# Changing an antibody Fv against a Rhodococcus monooxygenase

The target was an antibiotic biosynthesis monooxygenase from Rhodococcus, possibly a single domain of it. The site spanned several helices and a short loop, mixing hydrophobic and charged side chains.

Target sequence: MKYIRLNGRMTFEPKHFEEVAKICHINAEDARQHPGLLEYSFWANAAKDTIYIHEHYADNDALINHLNNMNSGAVTRLLELVTLGTMECAAEDCPETRAALEAFGSPVNYYTPLARR

Starting Fv: VH: EVQLVESGGGLVQPGGSLRLSCAASGFLVRFAYMNWVRQAPGKGLEWVGEIEDKKGGGTTHYAESVKGRFTISRDDSKNSLYLQMNSLKTEDTAVYYCARIGNYYDGTGYSFEKTSPWGQGTTVTVSS VL: DIVMTQTPLSLSVTPGQPASISCKSSQSLVHSNGNTLLNWVLQKPGQSPQRLIYEASNRDSGVPDRFSGSGSGTDFTLKISRVEAEDVGVYYCMQTLELVTFGQGTKLEIK

Predicted structure:
Amino acid sequence: MKYIRLNGRMTFEPKHFEEVAKICHINAEDARQHPGLLEYSFWANAAKDTIYIHEHYADNDALINHLNNMNSGAVTRLLELVTLGTMECAAEDCPETRAALEAFGSPVNYYTPLARR
Amino acid sequence: EVQLVESGGGLVQPGGSLRLSCAASGFLVRFAYMNWVRQAPGKGLEWVGEIEDKKGGGTTHYAESVKGRFTISRDDSKNSLYLQMNSLKTEDTAVYYCARIGNYYDGTGYSFEKTSPWGQGTTVTVSS
Amino acid sequence: DIVMTQTPLSLSVTPGQPASISCKSSQSLVHSNGNTLLNWVLQKPGQSPQRLIYEASNRDSGVPDRFSGSGSGTDFTLKISRVEAEDVGVYYCMQTLELVTFGQGTKLEIK
Repeated sequence: MKYIRLNGRMTFEPKHFEEVAKICHINAEDARQHPGLLEYSFWANAAKDTIYIHEHYADNDALINHLNNMNSGAVTRLLELVTLGTMECAAEDCPETRAALEAFGSPVNYYTPLARR
Repeated sequence: EVQLVESGGGLVQPGGSLRLSCAASGFLVRFAYMNWVRQAPGKGLEWVGEIEDKKGGGTTHYAESVKGRFTISRDDSKNSLYLQMNSLKTEDTAVYYCARIGNYYDGTGYSFEKTSPWGQGTTVTVSS
Repeated sequence: DIVMTQTPLSLSVTPGQPASISCKSSQSLVHSNGNTLLNWVLQKPGQSPQRLIYEASNRDSGVPDRFSGSGSGTDFTLKISRVEAEDVGVYYCMQTLELVTFGQGTKLEIK
């Protein structure tokens, strides 16, 4: 399997936390219908101004399917409320994956396999 | 900040072609229903067409007055919307706006669309 | 197609007085989720259109509370409790239930 892992952060004014959290719940619930999505989780810090995002895909097709089937209203509203940090992508180099992530509009750092147990 | 900027307007002869562009910032057009709306001199607003978001397969719909002559497209990598106008007629003379119009709901009735941005418009004049 | 009909098409108002604009749709604008997809849009002289009201009665951010929208189903009203000089422009109702359709517009002037 050619696993793909994405990690990222979003930052926002704490006054937006309740709405941001609601959108995260909606996105997580909708993603249950996306085949090959192994982890899609959102983690809040104590100050409630930052959310860490952890994503894990079975393969490239799972990532592309997720990106093509996201709840558009939820994502659009989320991006009005937050600043996306650079995404960290750990995957085998795949031009199709790279193109799909770059169309999303956030900076991405790419890392290829080195070692794993 | 959400912003839409149209460009590509100008003077063209009847039967000619013109391509309008709309650059978006502050949101991703792939996640939006994007629209073109026009306004002829001294007239009201007239919807021209829409392109659905990526989840909707980028399906396009057009007003009857432009169907078969106008084509809407989107380039997600450039976060841009386009209107290709062919077989132009004098009645196509107007200011053309791009706009994010449409509502997305989560099935519980929650409205995600809190803003509905419009561009500044670009002028198309069709005359001999 | 959903047809949107506005009345009046022109309105001349003394500053400080109320104004009322009616919009009727050829069919219900209630979405299956219960929301009413009727919007009010203002175009001030020389400017791009801007939305004032969404879902029949919700004001967009920054819209003064002297603007209020009401109605349901097929009959809608935009009210301005006290017209000010900055309110001059053309008001459109706009449905978004099936594609997008505008009313004819109502030109508001100060007399």

All structures and outcomes here were computed from predictions of the interface, not measured. H: and L: mark the antibody's heavy and light chains, and unprefixed residues belong to the target. Numbering is sequential along each chain.

## H:Glu113Asp

H:Glu113, in CDR-H3, had no stable contact with the target. Shortening it to aspartate produced tighter predicted binding, and this mutant became the running best. The aspartate made no lasting contact either, so the contacts did not explain the gain.

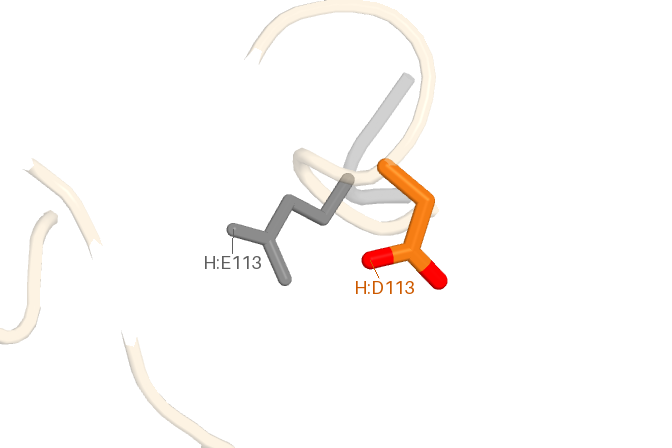
H:Glu113Asp, with the old binder laid onto the new pose, the old side chain gray and the new one orange; target residues, blue in other close-ups, are too distant to appear. In every panel, a dashed line is a polar contact in that particular model; the text follows the consensus of the predictions, so the two can differ.

## H:Tyr33Ala + H:Lys114Leu

H:Tyr33 in CDR-H1 had no steady target partner, and H:Lys114 in CDR-H3 only grazed Arg77. With both changes applied, modelled binding was enhanced, and the pair was carried forward.

H:Leu114 packed against Thr76 and Arg77, while the backbones of H:Tyr105 and H:Asp113 gained hydrogen bonds to Asn71 and Arg77, respectively. Removing a positive charge beside an arginine may have helped, but neither change was tested alone.

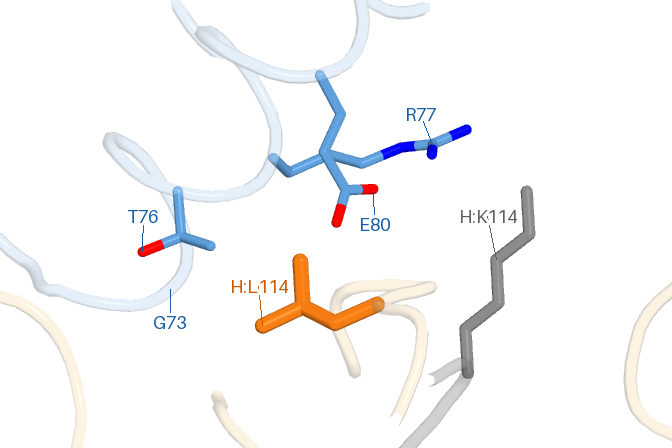
H:Lys114Leu beside Gly73, Thr76, Arg77 and Glu80.

## H:Phe112Pro + H:Leu114Glu

In CDR-H3, H:Phe112 rested against Ile26, Gly73, Ala74 and Arg77, and H:Leu114 against Thr76 and Arg77. Incorporating proline and glutamate greatly reduced predicted affinity, so the running best stood. The mutant could not be placed reliably on the target, perhaps because two hydrophobic contacts were removed at once.

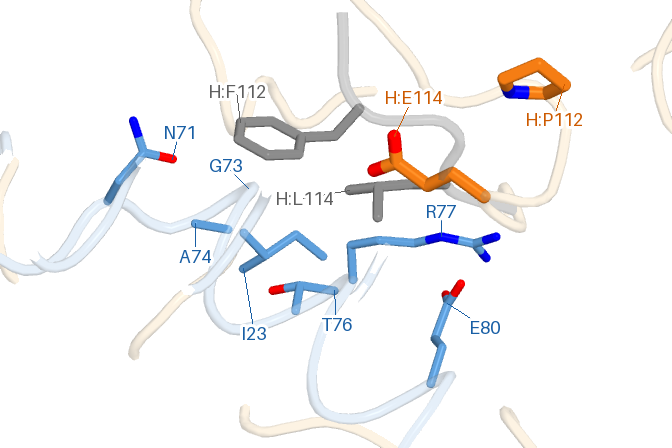
H:Phe112Pro + H:Leu114Glu laid onto the earlier pose, near Gly73, Ala74, Thr76 and Arg77.

## H:Phe112Leu

This mutant changed only the ring spanning Ile26, Gly73, Ala74 and Arg77. It produced weaker computed binding and was dropped. Leucine reached only Gly73 and Ala74, and H:Tyr104 lost contact with Ser72. Hydrophobicity was apparently insufficient without the ring's reach.

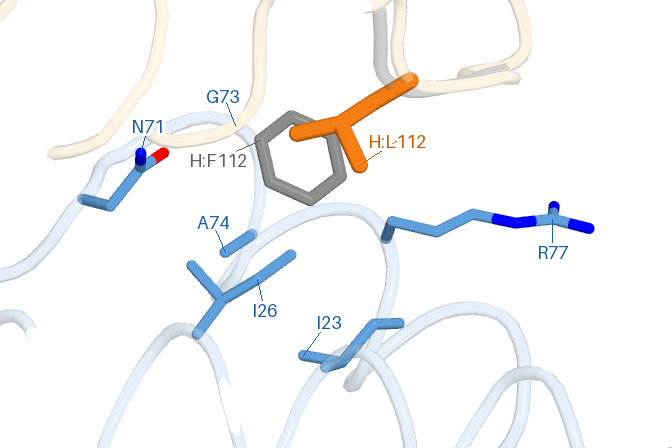
H:Phe112Leu among Ile26, Gly73, Ala74 and Arg77.

## H:Tyr105Pro + H:Asp106Ile

Earlier in CDR-H3, the backbone of H:Tyr105 hydrogen-bonded to Asn71, and H:Asp106 lay against Ile26. With these changes applied, predicted binding was sharply reduced, and neither was kept.

Isoleucine touched Ile26, Asn71, Gly73 and Ala74, but the backbone bond vanished. H:Tyr104 lost Ser72, and H:Phe112 traded Gly73 for Ile23. The pair may have distorted the loop, outweighing the added packing.

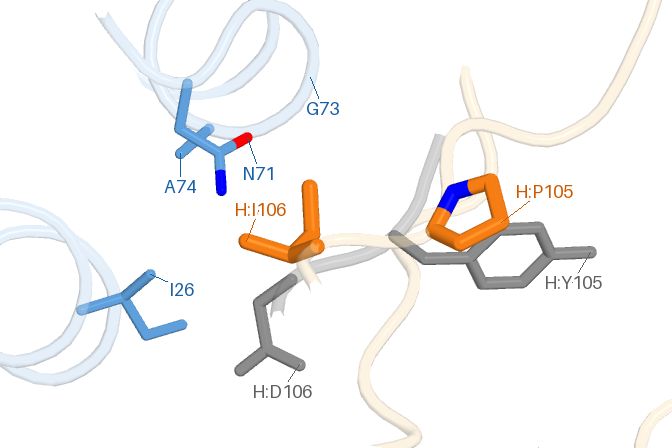
H:Tyr105Pro + H:Asp106Ile near Ile26, Asn71, Gly73 and Ala74.

## H:Lys55Asn + H:Tyr105Asp

H:Lys55 in CDR-H2 touched Asn69, while H:Tyr105 made its backbone bond to Asn71. Incorporating both changes left predicted affinity about the same, and the running best was retained.

H:Asn55 hydrogen-bonded to the backbones of Leu67, Asn68 and Met70. However, the Asn71 bond disappeared, as did the packing of H:Lys54 on Asn68, H:Asp106 on Ile26 and H:Tyr110 on Lys22. Gains and losses plausibly cancelled.

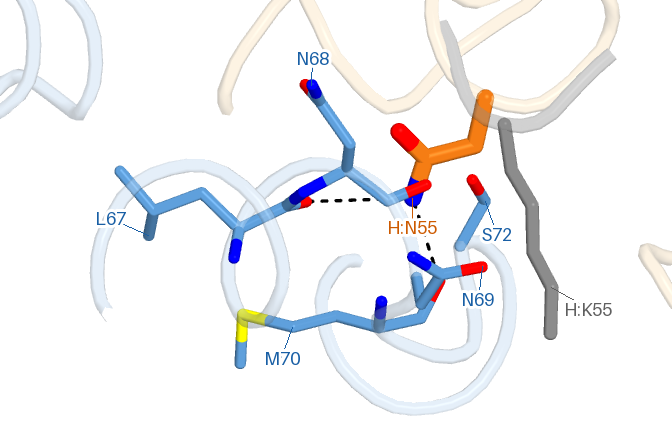
H:Lys55Asn beside Leu67, Asn68, Asn69 and Met70.

## H:Asp106Asn + H:Phe112Arg

Both original residues touched Ile26, and H:Phe112 also met Gly73, Ala74 and Arg77. The pair produced far weaker modelled binding and was discarded.

Neither new residue held a contact, and the pose shifted, moving H:Tyr104 from Ser72 and Gly73 to Thr76 and Glu80. Arginine probably suited the hydrophobic patch beside Arg77 poorly, though its effect was not isolated.

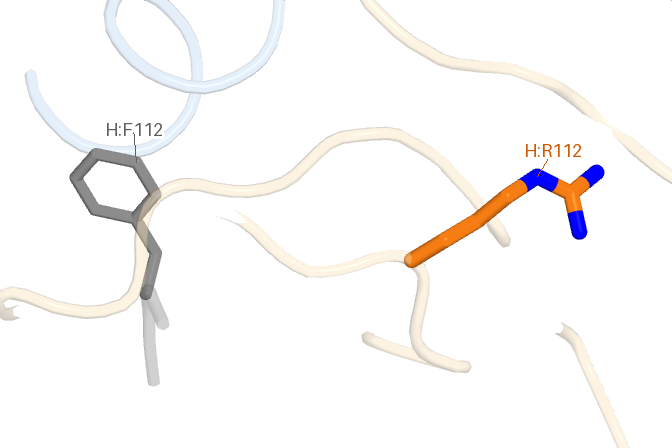
H:Phe112Arg, with the old binder laid onto the new pose and no target residue near enough to draw.

## H:Phe112Trp

A larger aromatic replaced the ring lying against Ile26, Gly73, Ala74 and Arg77. With tryptophan in place, expected binding was greatly reduced, so phenylalanine stayed.

Tryptophan hydrogen-bonded to Glu19 and reached Ile23, but left Gly73. Hydrogen bonds from H:Asp113 to Arg77 and H:Thr115 to Glu80 were lost, suggesting that the bulk displaced the neighbouring stretch of loop.

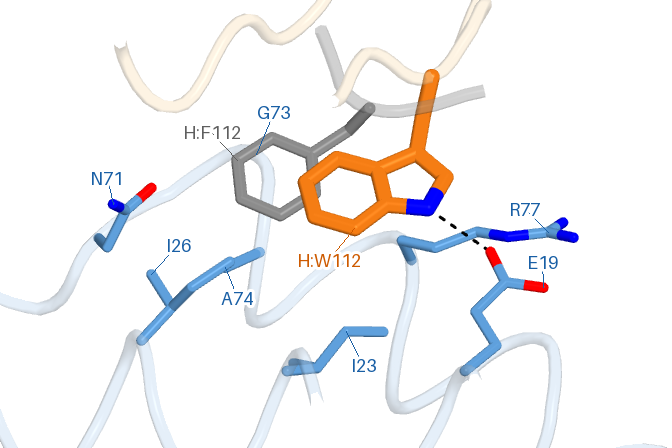
H:Phe112Trp among Glu19, Ile23, Ile26, Ala74 and Arg77.

## H:Leu28Ile

In the running best, H:Leu28 of CDR-H1 touched Leu79. Incorporating isoleucine lowered predicted affinity, and the change was dropped.

Isoleucine met both Leu79 and Phe104, but H:Arg30 lost its hydrogen bonds to Leu67 and Asn68, and H:Lys54 also left Asn68. Branching closer to the backbone may have unsettled these neighbours.

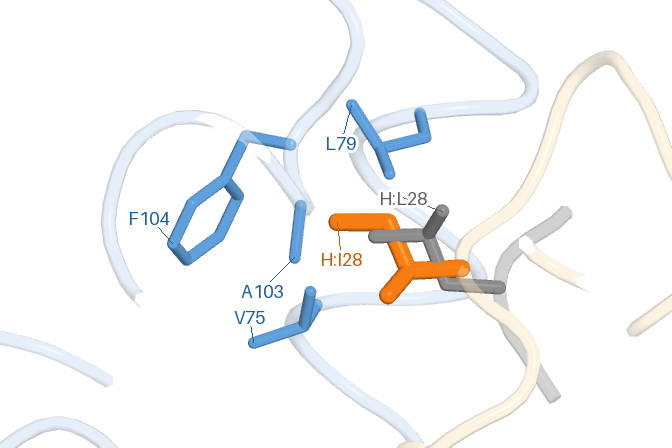
H:Leu28Ile near Val75, Leu79, Ala103 and Phe104.

## H:Phe31Tyr + H:Gly107Lys

H:Phe31 in CDR-H1 nestled among Met70, Ser72, Val75 and Phe104, its backbone hydrogen-bonded to Thr76. H:Gly107 in CDR-H3 had no stable contact. The changes produced tighter predicted binding, giving a new running best.

Tyrosine kept the old contacts and hydrogen-bonded to the Leu67 backbone, which H:Arg30 released. H:Lys107 formed a salt bridge with Glu29. Either new polar contact, or both, could explain the gain.

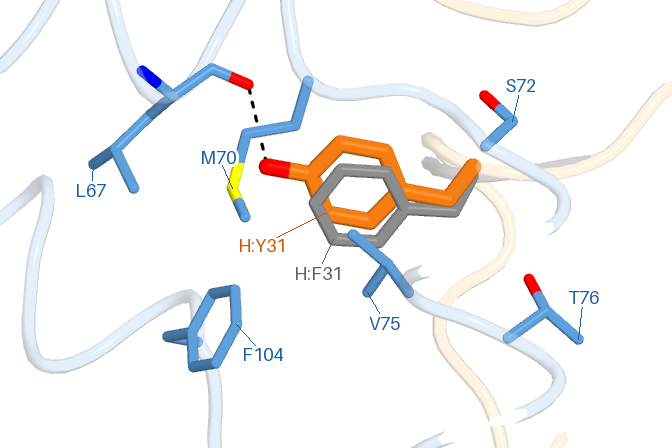
H:Phe31Tyr among Leu67, Met70, Ser72, Val75, Thr76 and Phe104.

## H:Asp106Phe

H:Asp106 still leaned on Ile26. With phenylalanine there, computed binding was severely reduced, and aspartate was retained. No dependable pose emerged. The ring may have been too bulky, but there were no reliable contacts to confirm this.

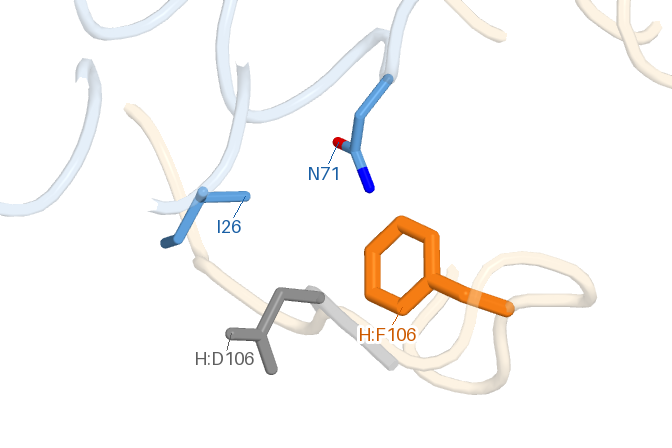
H:Asp106Phe laid onto the earlier pose, near Ile26 and Asn71.

## H:Tyr31Phe + H:Phe112Thr

H:Tyr31 bonded to Leu67 from its pocket, and H:Phe112 covered the patch from Ile26 to Arg77. Incorporating the reversion and threonine greatly lowered predicted affinity, so both were rejected.

H:Phe31 lost only the Leu67 bond, whereas threonine merely brushed Gly73 and Arg77. H:Tyr104, H:Tyr105 and H:Asp106 each lost a contact too. A loosened CDR-H3 was a plausible cause, although the reversion may have contributed.

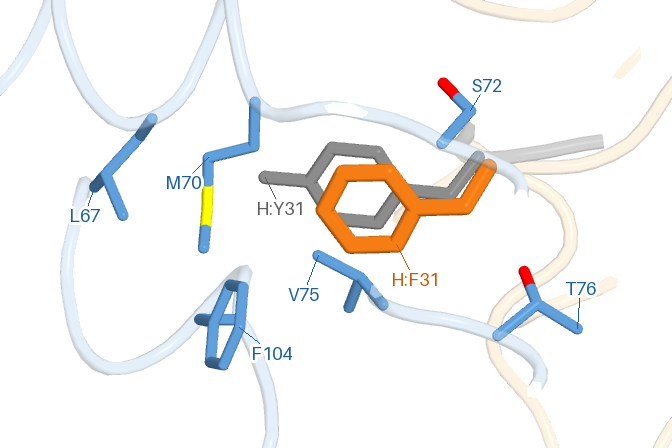
H:Tyr31Phe among Leu67, Met70, Val75 and Phe104.

## H:Arg100Tyr + H:Tyr104His

In CDR-H3, H:Arg100 formed a salt bridge with Glu80, and H:Tyr104 lay over Ser72 and Gly73. This mutant produced much weaker modelled binding and was set aside.

Histidine preserved the packing, but H:Tyr100 only skimmed Thr76. The missing salt bridge was a likely cost, though the two effects were not separated.

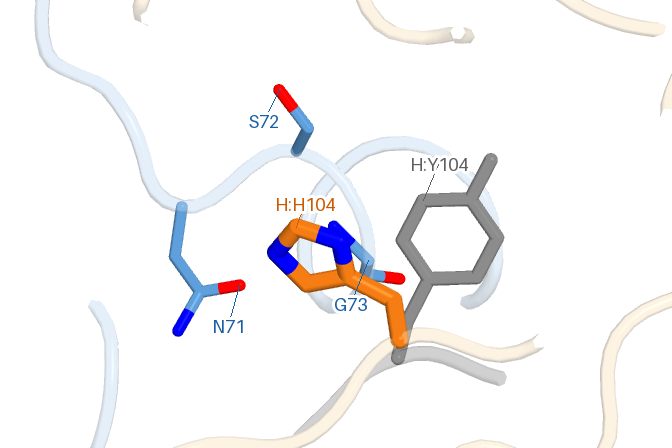
H:Tyr104His beside Asn71, Ser72 and Gly73.

## H:Tyr104Phe + H:Tyr105Ile

H:Tyr104 covered Ser72 and Gly73, beside the backbone bond from H:Tyr105 to Asn71. With both replaced, predicted binding was reduced, and the running best stood.

H:Phe104 added Thr76 to its contacts, H:Ile105 held none, and H:Asp106 exchanged its packing on Ile26 for a hydrogen bond to Asn71. This rearrangement may have cost more than it gained.

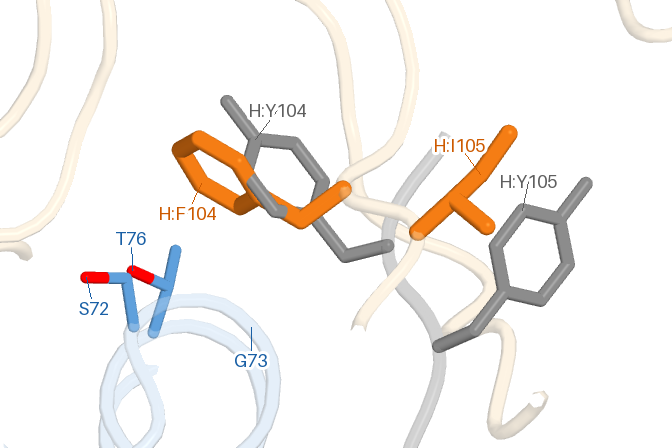
H:Tyr104Phe + H:Tyr105Ile near Ser72, Gly73 and Thr76.

## The final design and what the target favored

The overall best carried H:Phe31Tyr + H:Tyr33Ala + H:Gly107Lys + H:Glu113Asp + H:Lys114Leu. It was predicted to bind far better than the start, through a confidently modelled interface made by the heavy chain.

Final Fv: VH: EVQLVESGGGLVQPGGSLRLSCAASGFLVRYAAMNWVRQAPGKGLEWVGEIEDKKGGGTTHYAESVKGRFTISRDDSKNSLYLQMNSLKTEDTAVYYCARIGNYYDKTGYSFDLTSPWGQGTTVTVSS VL: DIVMTQTPLSLSVTPGQPASISCKSSQSLVHSNGNTLLNWVLQKPGQSPQRLIYEASNRDSGVPDRFSGSGSGTDFTLKISRVEAEDVGVYYCMQTLELVTFGQGTKLEIK

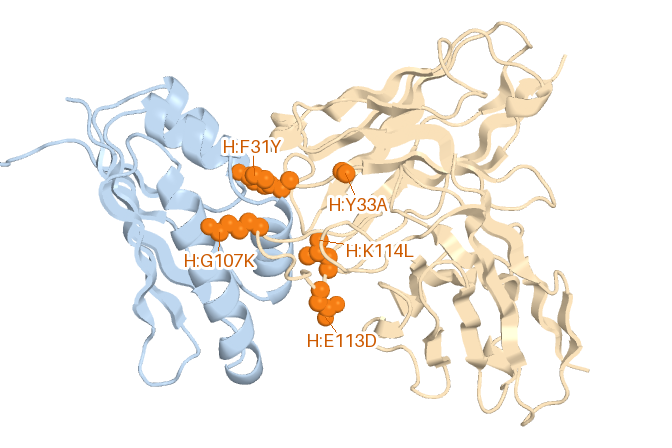
The final complex, with the target pale blue, the binder pale orange and the changed side chains as orange spheres.

The predictions favored two aromatic anchors. H:Tyr31 sat among Met70, Val75 and Phe104 while bonding to Leu67. H:Phe112 spanned Ile26 to Arg77, where neither the smaller leucine nor the larger tryptophan matched it. H:Leu28, H:Tyr104 and H:Leu114 supplied further packing.

Around these, the favored design set positive side chains against acidic ones, H:Arg100 with Glu80 and H:Lys107 with Glu29. It also kept the short H:Asp106 and H:Asp113, and CDR-H3 backbone bonds to Asn71, Arg77 and Glu80.

The predictions argued against replacing H:Phe112, putting a bulky hydrophobe in place of H:Asp106, or swapping H:Leu28 for isoleucine. Extra contacts at one position often failed to help when neighbouring residues lost theirs.